# Fitting a helical minibinder to an ABC transporter ATP-binding protein

A surface that mixes hydrophobic side chains with charged and polar groups poses a double problem: a binder must cover the nonpolar patches without stranding a charge or burying an unpaired hydrogen-bonding group. The target here, an ABC transporter ATP-binding protein from Erysipelothrix, presented such a surface.

Target sequence, possibly one domain of the protein: MKIQAENIVKKYGQRVVLNNFNILIESGEFMALMGESGCGKTTLVNILGLIDSEFEGVVKYDGKIVSRSSDKRQILKNDISFIFQNYGLIDNKTVEYNLSLLLNVKKMRKVERQEAINLALSKVGLIDILDKKVYELSGGEQQRVALSKVFLKKPKLIIADEPTASLDSENEKEVMQYFNEINQEGCTIVVVTHSATVASYAKRTVKIE

Starting binder, 69 residues: EEDDDFEDEILRFIIDEIEFLIYLEIELFGWSAMFARENGDEEFVRYQEEQIERFIEDLIDDFIKEFRR

Folding the sequences together gives this model.
Amino acid sequence: MKIQAENIVKKYGQRVVLNNFNILIESGEFMALMGESGCGKTTLVNILGLIDSEFEGVVKYDGKIVSRSSDKRQILKNDISFIFQNYGLIDNKTVEYNLSLLLNVKKMRKVERQEAINLALSKVGLIDILDKKVYELSGGEQQRVALSKVFLKKPKLIIADEPTASLDSENEKEVMQYFNEINQEGCTIVVVTHSATVASYAKRTVKIE
Amino acid sequence: EEDDDFEDEILRFIIDEIEFLIYLEIELFGWSAMFARENGDEEFVRYQEEQIERFIEDLIDDFIKEFRR
């Protein structure tokens, strides 16, 4: 998914968060967003993720402006996955429950659903965990469960916010290898990070001030 | 009988859309909580939560309008 952001201006009260910002993300690119603390990185990711539409300027997705809510819903359902440091999982529900919330998974028959979920989990090195509640998992296991959603959804764009910040260096490398494999299959990746290791997987790094 | 099948398909479509919107809300609030922890700017966190709420409301409203024909 190619993304073009042109002349983006975003203000929060009197605070200018983005000022005449431009970026082009080529389809299949792996880009890192870096910068010091502040609202700019999160704001840009919200805009690119179709969450925040209150800004000046234009954003195009594969050459098209996405303004209709029905188009936003289809893109969010099929094409965009968000990966968070806090995992984006419901702690008191099972792994199977969390992964079954994906619409394409929910439409499957029960046997097919469990097989698809187990296959996706095996791709991130997890087995025999369907019945475990998320709070029973380590942080590394929770992040890998969250990442397994990508193998179930098969998005065109991943937006990740500090996806390895809670992981040790060995788990960080493992998770980044999964991102690299997904990117090599053509998925566009935008990752917000402070990690030089994570940034080393990116084709380029963009610094937001 | 035929009407029952048609209404069941419509009801399932509505349920699927609502479940998707609930799932999306859960993911997006996880993001907002992460930002608050890292940056400590409660004003921006509230702004982000309001944006998520408006975004979900807009999706629901547009879904309803599309369904009315």
């Amino acid at each position: 998914m190619k993304i073009q952001a042109e002349n983006i201006v975003k203000k929060y009260g009197q605070r200018v968060v983005l000022n005449n910002f431009n970026i082009l993300i080529e389809s299949g690119e792996f880009m890192a967003l870096m910068g010091e603390s502040g609202c700019g990185k999160t704001t840009l990711v919200n805009i690119l993720g179709l969450i925040d539409s209150e800004f000046e300027g234009v954003v195009k997705y594969d050459g098209k402006i996405v303004s209709r809510s029905s188009d936003k819903r289809q893109i969010l359902k099929n094409d965009i996955s968000f990966i968070f440091q806090n995992y984006g999982l419901i702690d008191n529900k099972t792994v199977e429950y969390n992964l079954s919330l994906l619409l394409n998974v929910k439409k499957m028959r029960k046997v097919e659903r469990q097989e698809a979920i187990n296959l996706a989990l095996s791709k991130v090195g997890l087995i025999d965990i369907l019945d475990k509640k998320v709070y029973e998992l380590s942080g590394g296991e929770q992040q890998r469960v969250a990442l397994s959603k990508v193998f179930l959804k098969k998005p065109k764009l991943i937006i990740a916010d500090e996806p390895t910040a809670s992981l040790d260096s060995e788990n960080e490398k493992e998770v980044m290898q999964y991102f690299n494999e997904i990117n090599q299959e053509g998925c566009t990746i935008v990752v917000v990070t402070h990690s030089a290791t994570v940034a080393s997987y990116a084709k380029r790094t963009v610094k937001i001030e | 009988e035929e009407d029952d099948d048609f209404e069941d398909e419509i009801l399932r479509f509505i349920i699927d859309e609502i479940e998707f919107l609930i799932y999306l809300e859960i993911e997006l609030f996880g993001w907002s909580a992460m930002f608050a922890r890292e940056n400590g700017d409660e004003e921006f966190v509230r702004y982000q939560e309001e944006q998520i709420e408006r975004f979900i409301e807009d999706l629901i409203d547009d879904f309803i309008k599309e369904f009315r024909r």

All structures and outcomes here were computed, so every effect on binding is a prediction rather than a measurement. Each round made one or more replacements in the running best. Initially this was the starting binder, which could not be placed confidently on the target, so its contacts were unknown.

## Round 1: Positions 34, 47 and 48

The binder received M34->R in helix 1, together with Y47->W and Q48->F in helix 2, adding a positive charge and aromatic bulk. The variant ranked lower and was discarded. Its position on the target was also uncertain, leaving no structural explanation.

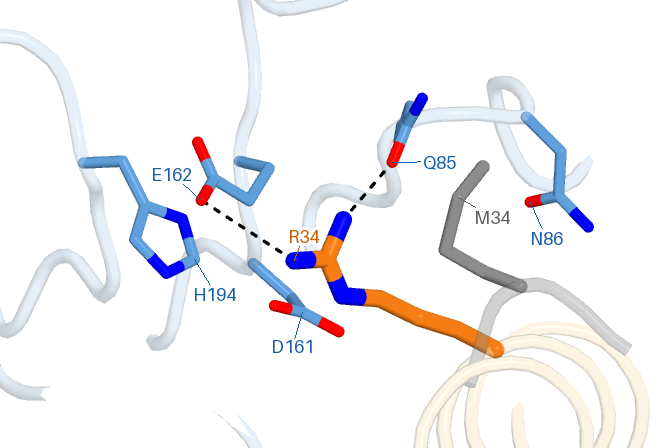
The binder's M34->R is shown near target Q85, N86 and D161, with the old side chain gray, the new one orange and target residues blue. Only one of the repeated predictions is pictured each time, with dashes for its possible hydrogen bonds; the text goes by what most predictions agree on, which may be fewer bonds.

## Round 2: Position 44

F44->Y added a hydroxyl to a ring in the binder's helix 2, whose partners were still unknown. This design ranked below the start. Hydroxyl groups are costly to bury without a partner, but no reliable binding mode emerged to show whether that applied here.

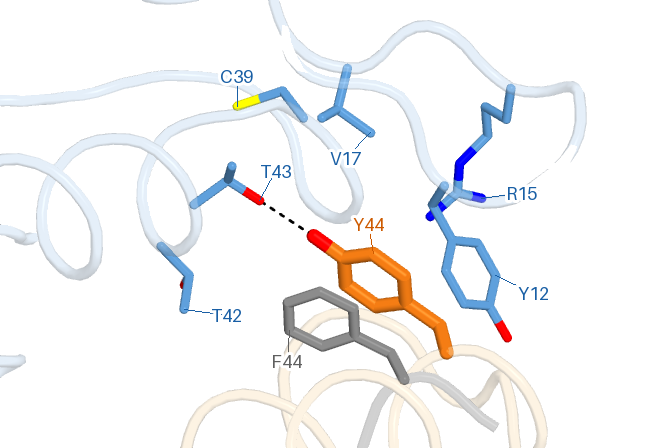
The binder's F44->Y is shown with target Y12, R15, C39 and T42.

## Round 3: Positions 38, 52 and 55

E38->T removed a charge from the binder's helix 1, while I52->T and F55->Q made two hydrophobic positions in helix 2 polar. The combination ranked lower. Placement remained ambiguous, and no single replacement could be blamed.

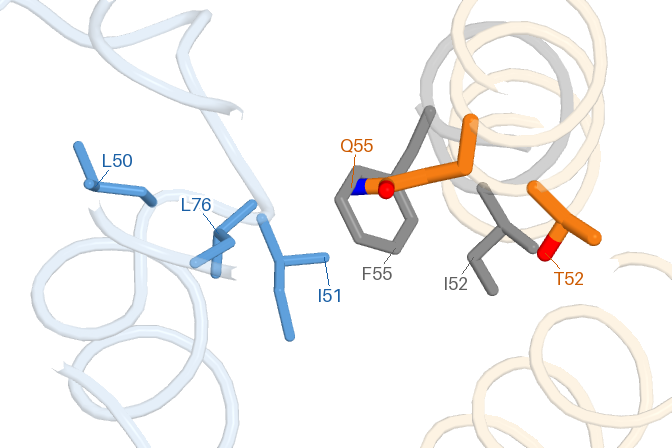
F55->Q and I52->T are shown near target L50, I51 and L76, with the old binder laid onto the new pose.

## Round 4: Position 51

Q51->H exchanged a flexible amide in the binder's helix 2 for an imidazole ring. It ranked lower, again without dependable contacts to explain why, and the starting binder remained the running best.

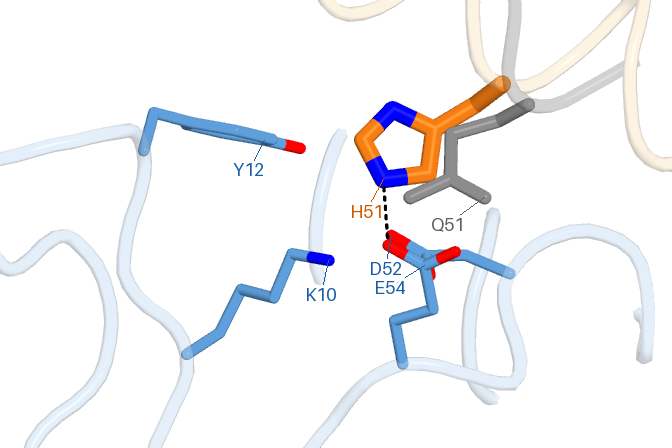
The binder's Q51->H is shown with target K10, Y12, D52 and E54.

## Round 5: Position 23

Y23->M replaced an aromatic ring in the binder's helix 1, also of unknown contacts, with a flexible thioether chain. The modelled interface improved, and this variant became the running best.

The binder now adopted a confident pose, with M23 against target L101. Methionine probably conformed to this hydrophobic surface more readily than the broad, rigid tyrosine.

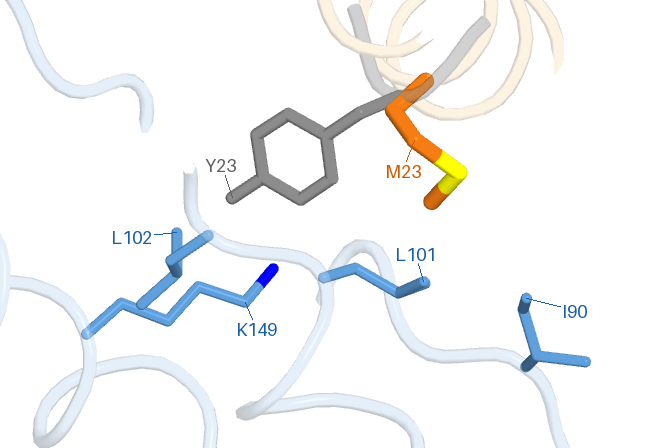
The binder's Y23->M is shown with target I90, L101, L102 and K149.

## Round 6: Positions 24, 28, 44 and 55

L24->Y, L28->F, F44->A and F55->Y were made together. In the binder's helix 1, L24 had touched target F82, and L28 target I51 and F84. In helix 2, F44 had rested on target Y12, C39 and T42, and F55 on target L50, I51 and L76.

The design ranked far lower and lost its defined pose. Larger rings may have crowded the hydrophobic center while alanine left a gap, but these effects could not be separated.

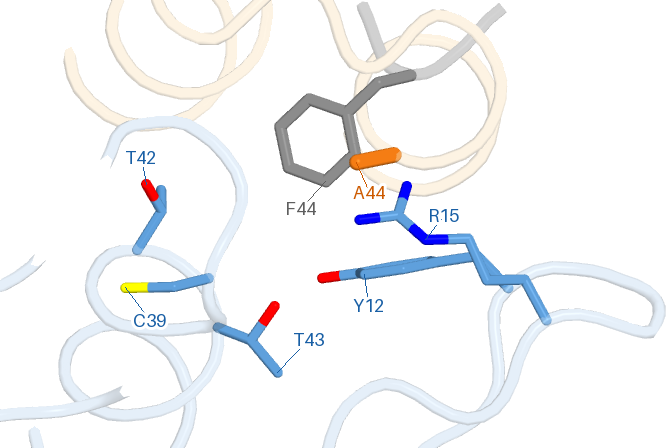
The binder's F44->A is shown with target Y12, R15, C39 and T42.

## Round 7: Position 17

E17->Y altered a glutamate in the binder's helix 1 that formed salt bridges with target R73 and K77 and lay against K77. The replacement was expected to reduce affinity sharply, and the binder could no longer be placed reliably.

Tyrosine cannot supply a carboxylate's charge. Because this was the only change, it suggested that charge pairing with this basic patch helped anchor the binder.

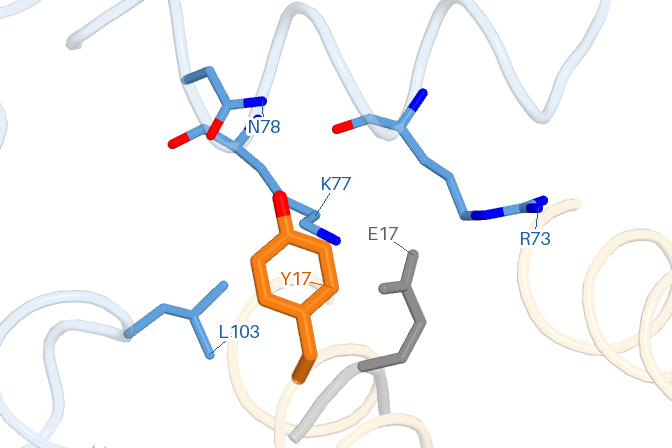
E17->Y is shown near target R73 and K77, with the variant laid onto the earlier design's pose.

## Round 8: Positions 22, 47 and 63

The binder received I22->E, Y47->D and F63->L. I22, in helix 1, had no persistent target contact. In helix 2, Y47 had lain against target K10 and Y12, hydrogen bonding to K10, and F63 had touched target R73. The variant ranked higher, and all three replacements were kept.

E22 remained clear of the target, D47 only grazed target Y12, and L63 still met target R73. Binder Q51 gained contact with target D52. These changes did not clearly explain the gain.

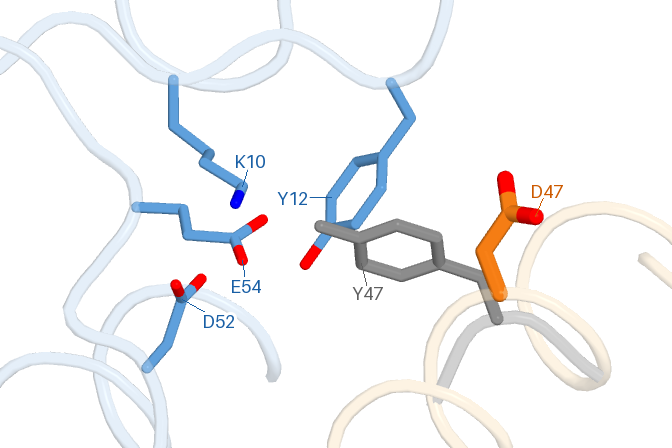
The binder's Y47->D is shown with target K10, Y12, D52 and E54.

## Round 9: Position 20

F20->W enlarged a ring in the binder's helix 1 that sat on target L76 and K77. The modelled interface deteriorated, so phenylalanine stayed.

Tryptophan kept those partners and also reached target L103. Elsewhere, binder I26 met target I90, and binder D62 traded a hydrogen bond to target S69 for a salt bridge with R73. The larger ring may have shifted the helices unfavorably, although the contacts alone did not explain the loss.

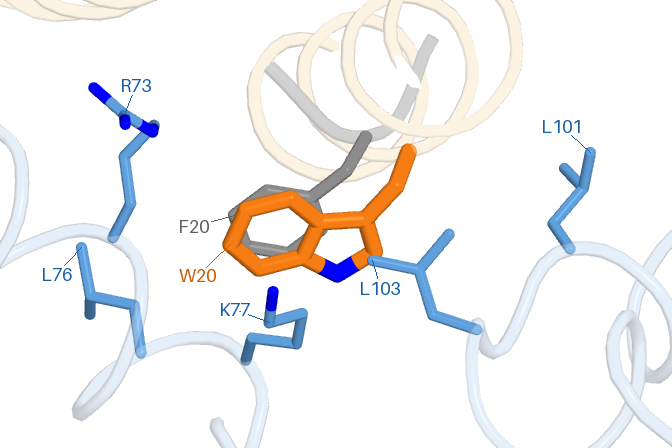
The binder's F20->W is shown with target L76, K77 and L103.

## Round 10: Positions 12, 31 and 55

R12->Y and W31->Y changed the binder's helix 1, and F55->L its helix 2. R12 had no lasting target contact. W31 had touched target T42, V45, N46, F84 and D161, hydrogen bonding to D161, while F55 had covered target L50, I51 and L76. Together the replacements were expected to enhance affinity, and they entered the running best.

Binder Y12 now lay against target K106 and K107, plausibly a better neighbor for lysines than a positive arginine. Y31 kept the bond to target D161 and most of its packing, while L55 retained only target L76. Binder E19 lost a salt bridge with target K106 and met L101 instead. Credit belonged to the group as a whole.

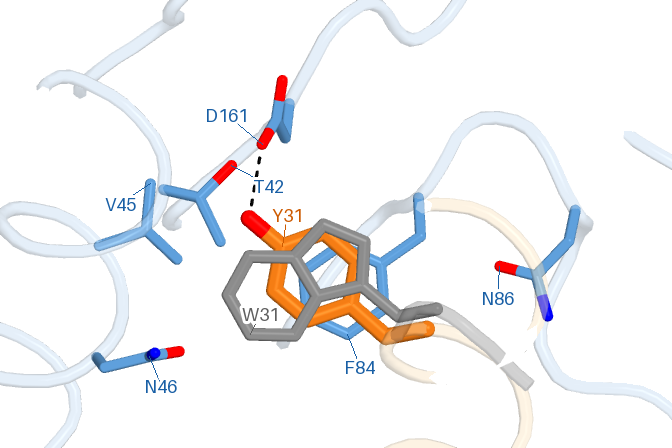
The binder's W31->Y is shown with target T42, V45, N46, F84 and D161.

## Round 11: Positions 24, 43 and 51

This round combined L24->M, E43->K and Q51->L. The binder's L24 had contacted target F82, and E43 had brushed target Y12, G13 and R15. Q51 had lain against target D52 and E54, hydrogen bonding to E54. The modelled interface deteriorated markedly.

M24 touched target L76 instead of F82, and K43 made no consistent contact. L51 met target I51 and D52 but could not hydrogen bond. Displaced packing, a positive charge near target R15 and a lost polar bond were all possible causes.

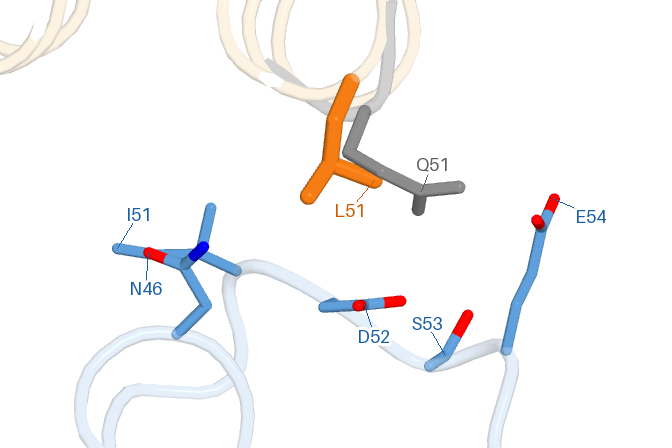
The binder's Q51->L is shown with target I51, D52, S53 and E54.

## Round 12: Position 48

Q48->L replaced an amide in the binder's helix 2 that hydrogen bonded to target N46. The design ranked higher and became the running best.

L48 only lightly touched target N46 and I51. However, binder Y31 now hydrogen bonded to N46, though it lost packing on target T42 and V45. Binder D47 gained a salt bridge with target K10, and binder E43 settled against target Y12. The benefit was probably indirect, with leucine leaving N46 free for another partner.

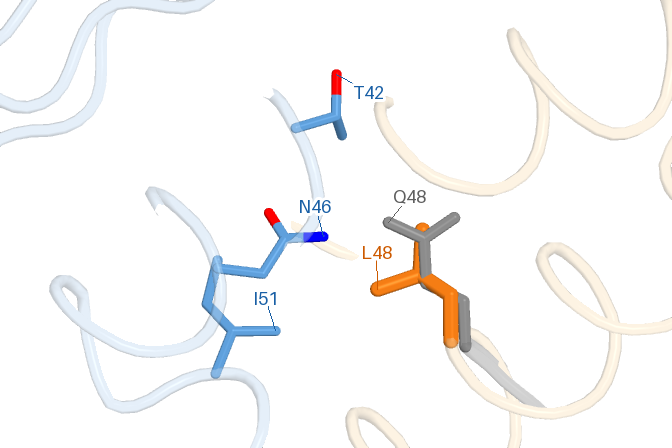
The binder's Q48->L is shown with target T42, N46 and I51.

## Round 13: Positions 12, 23 and 52

The binder received Y12->R, M23->F and I52->L. Its Y12 had contacted target K106, M23 had contacted target L101, and I52 had grazed target I51. The combination was expected to reduce affinity greatly, and no dependable pose remained.

Earlier designs had docked confidently with R12, whereas none with a ring at position 23 had. This cast suspicion on F23 without isolating its effect.

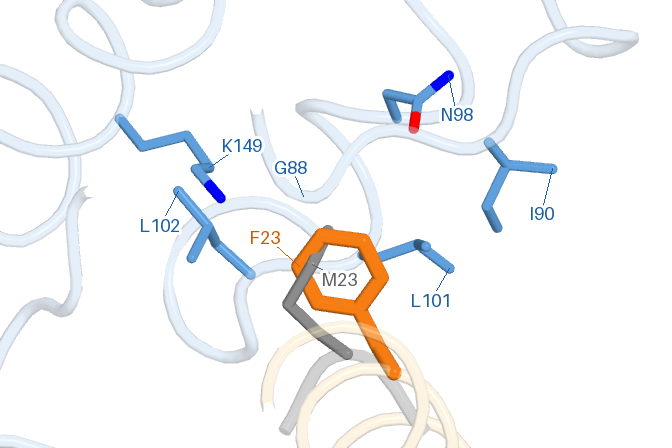
The binder's M23->F is shown with target I90, N98, L101 and K149.

## Round 14: Positions 10, 13, 19 and 47

I10->A, F13->N, E19->N and D47->N were made together. In the binder's helix 1, I10 had no stable target contact, F13 had skimmed target R73, and E19 had touched target L101. D47 had paired with target K10 and touched Y12, but lay near the like charges of D52 and E54. The modelled interface improved, and all four were carried forward.

N13 hydrogen bonded to target N104 and K107, and binder E9 gained a salt bridge with K107. A10 stayed out of contact, and N19 remained on target L101. N47 hydrogen bonded to target K10, while binder Q51 bonded to the backbone of target E54. Either the new polar network or relief of repulsion might have helped.

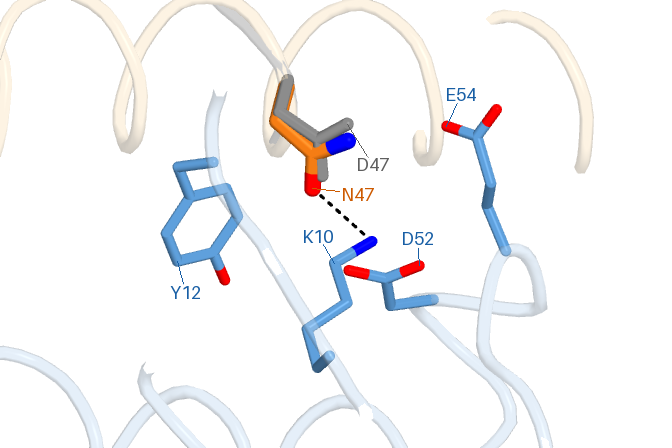
The binder's D47->N is shown with target K10, Y12, D52 and E54.

## Round 15: Position 47

N47->D restored the charge at a binder position that hydrogen bonded to target K10 and touched Y12. The ranking was essentially unchanged, and N47 was retained.

Aspartate regained the salt bridge but again approached target D52 and E54, and binder Q51 lost hydrogen bonds to target S53 and the E54 backbone. These effects apparently cancelled, suggesting that the gain in round 14 came mainly from its other replacements.

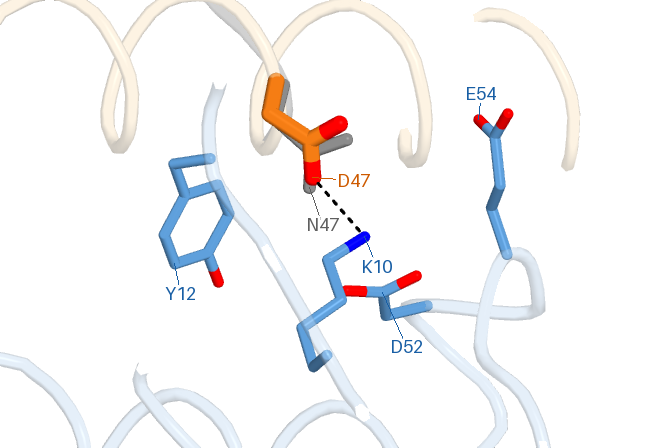
The binder's N47->D is shown with target K10, Y12, D52 and E54.

## Round 16: Position 50

E50->Y changed a residue in the binder's helix 2 that had no regular target contact. The variant ranked about level with the running best and was not adopted.

Y50 likewise found no partner, which probably explained its small effect, although binder Q51 lost its bond to the backbone of target E54.

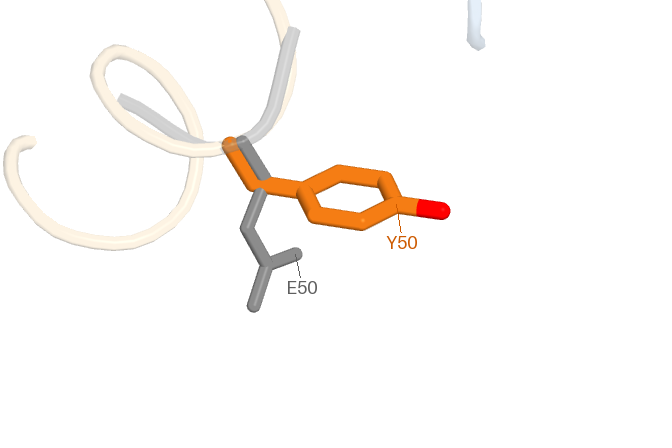
The binder's E50->Y is shown, with no target residue close enough to be drawn.

## What the predictions favored

The best design came from round 14 and ranked far higher than the start, with a confidently predicted interface. It carried I10->A, R12->Y, F13->N, E19->N, I22->E, Y23->M, W31->Y, Y47->N, Q48->L, F55->L and F63->L.

Final binder: EEDDDFEDEALYNIIDEINFLEMLEIELFGYSAMFARENGDEEFVRNLEEQIERLIEDLIDDLIKEFRR

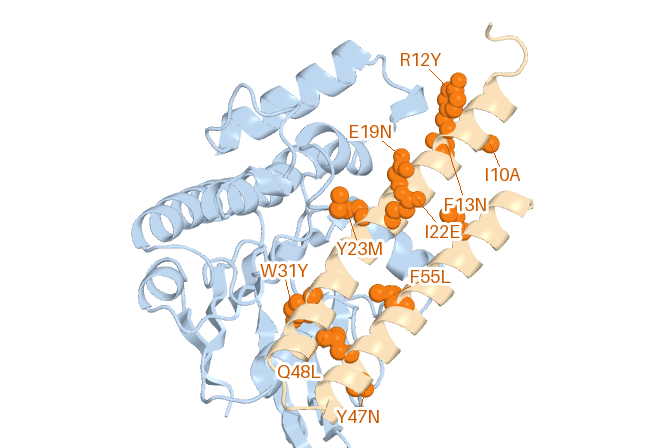
The whole final complex is shown with the target pale blue, the binder pale orange and side chains that differ from the start as orange spheres.

At the center, the predictions favored hydrophobic side chains of measured size: flexible binder M23 on target L101, F20 on target L76 and K77, and leucines 24 and 28 against target F82. Binder Y31 combined packing on target F84 with hydrogen bonds to N46 and D161, and leucine was preferred to glutamine at nearby position 48. Binder F44 covered target Y12, C39 and T42.

Around this center, the models favored complementary charges and polar groups. Binder E17, supported by D16, D62 and E66, answered target R73 and K77, while binder E27 paired with target K149. Binder E9, Y12 and N13 engaged the stretch from target N104 to K107, and binder Q51 bonded to target S53 and E54. Position 47 accepted either asparagine or aspartate.

The predictions argued most directly against replacing the carboxylate at binder position 17 with tyrosine, enlarging F20, or placing tyrosine at position 23. Less certainly, they discouraged altering L24, L28, F44 and Q51, for which the evidence came from grouped replacements or uncertain poses.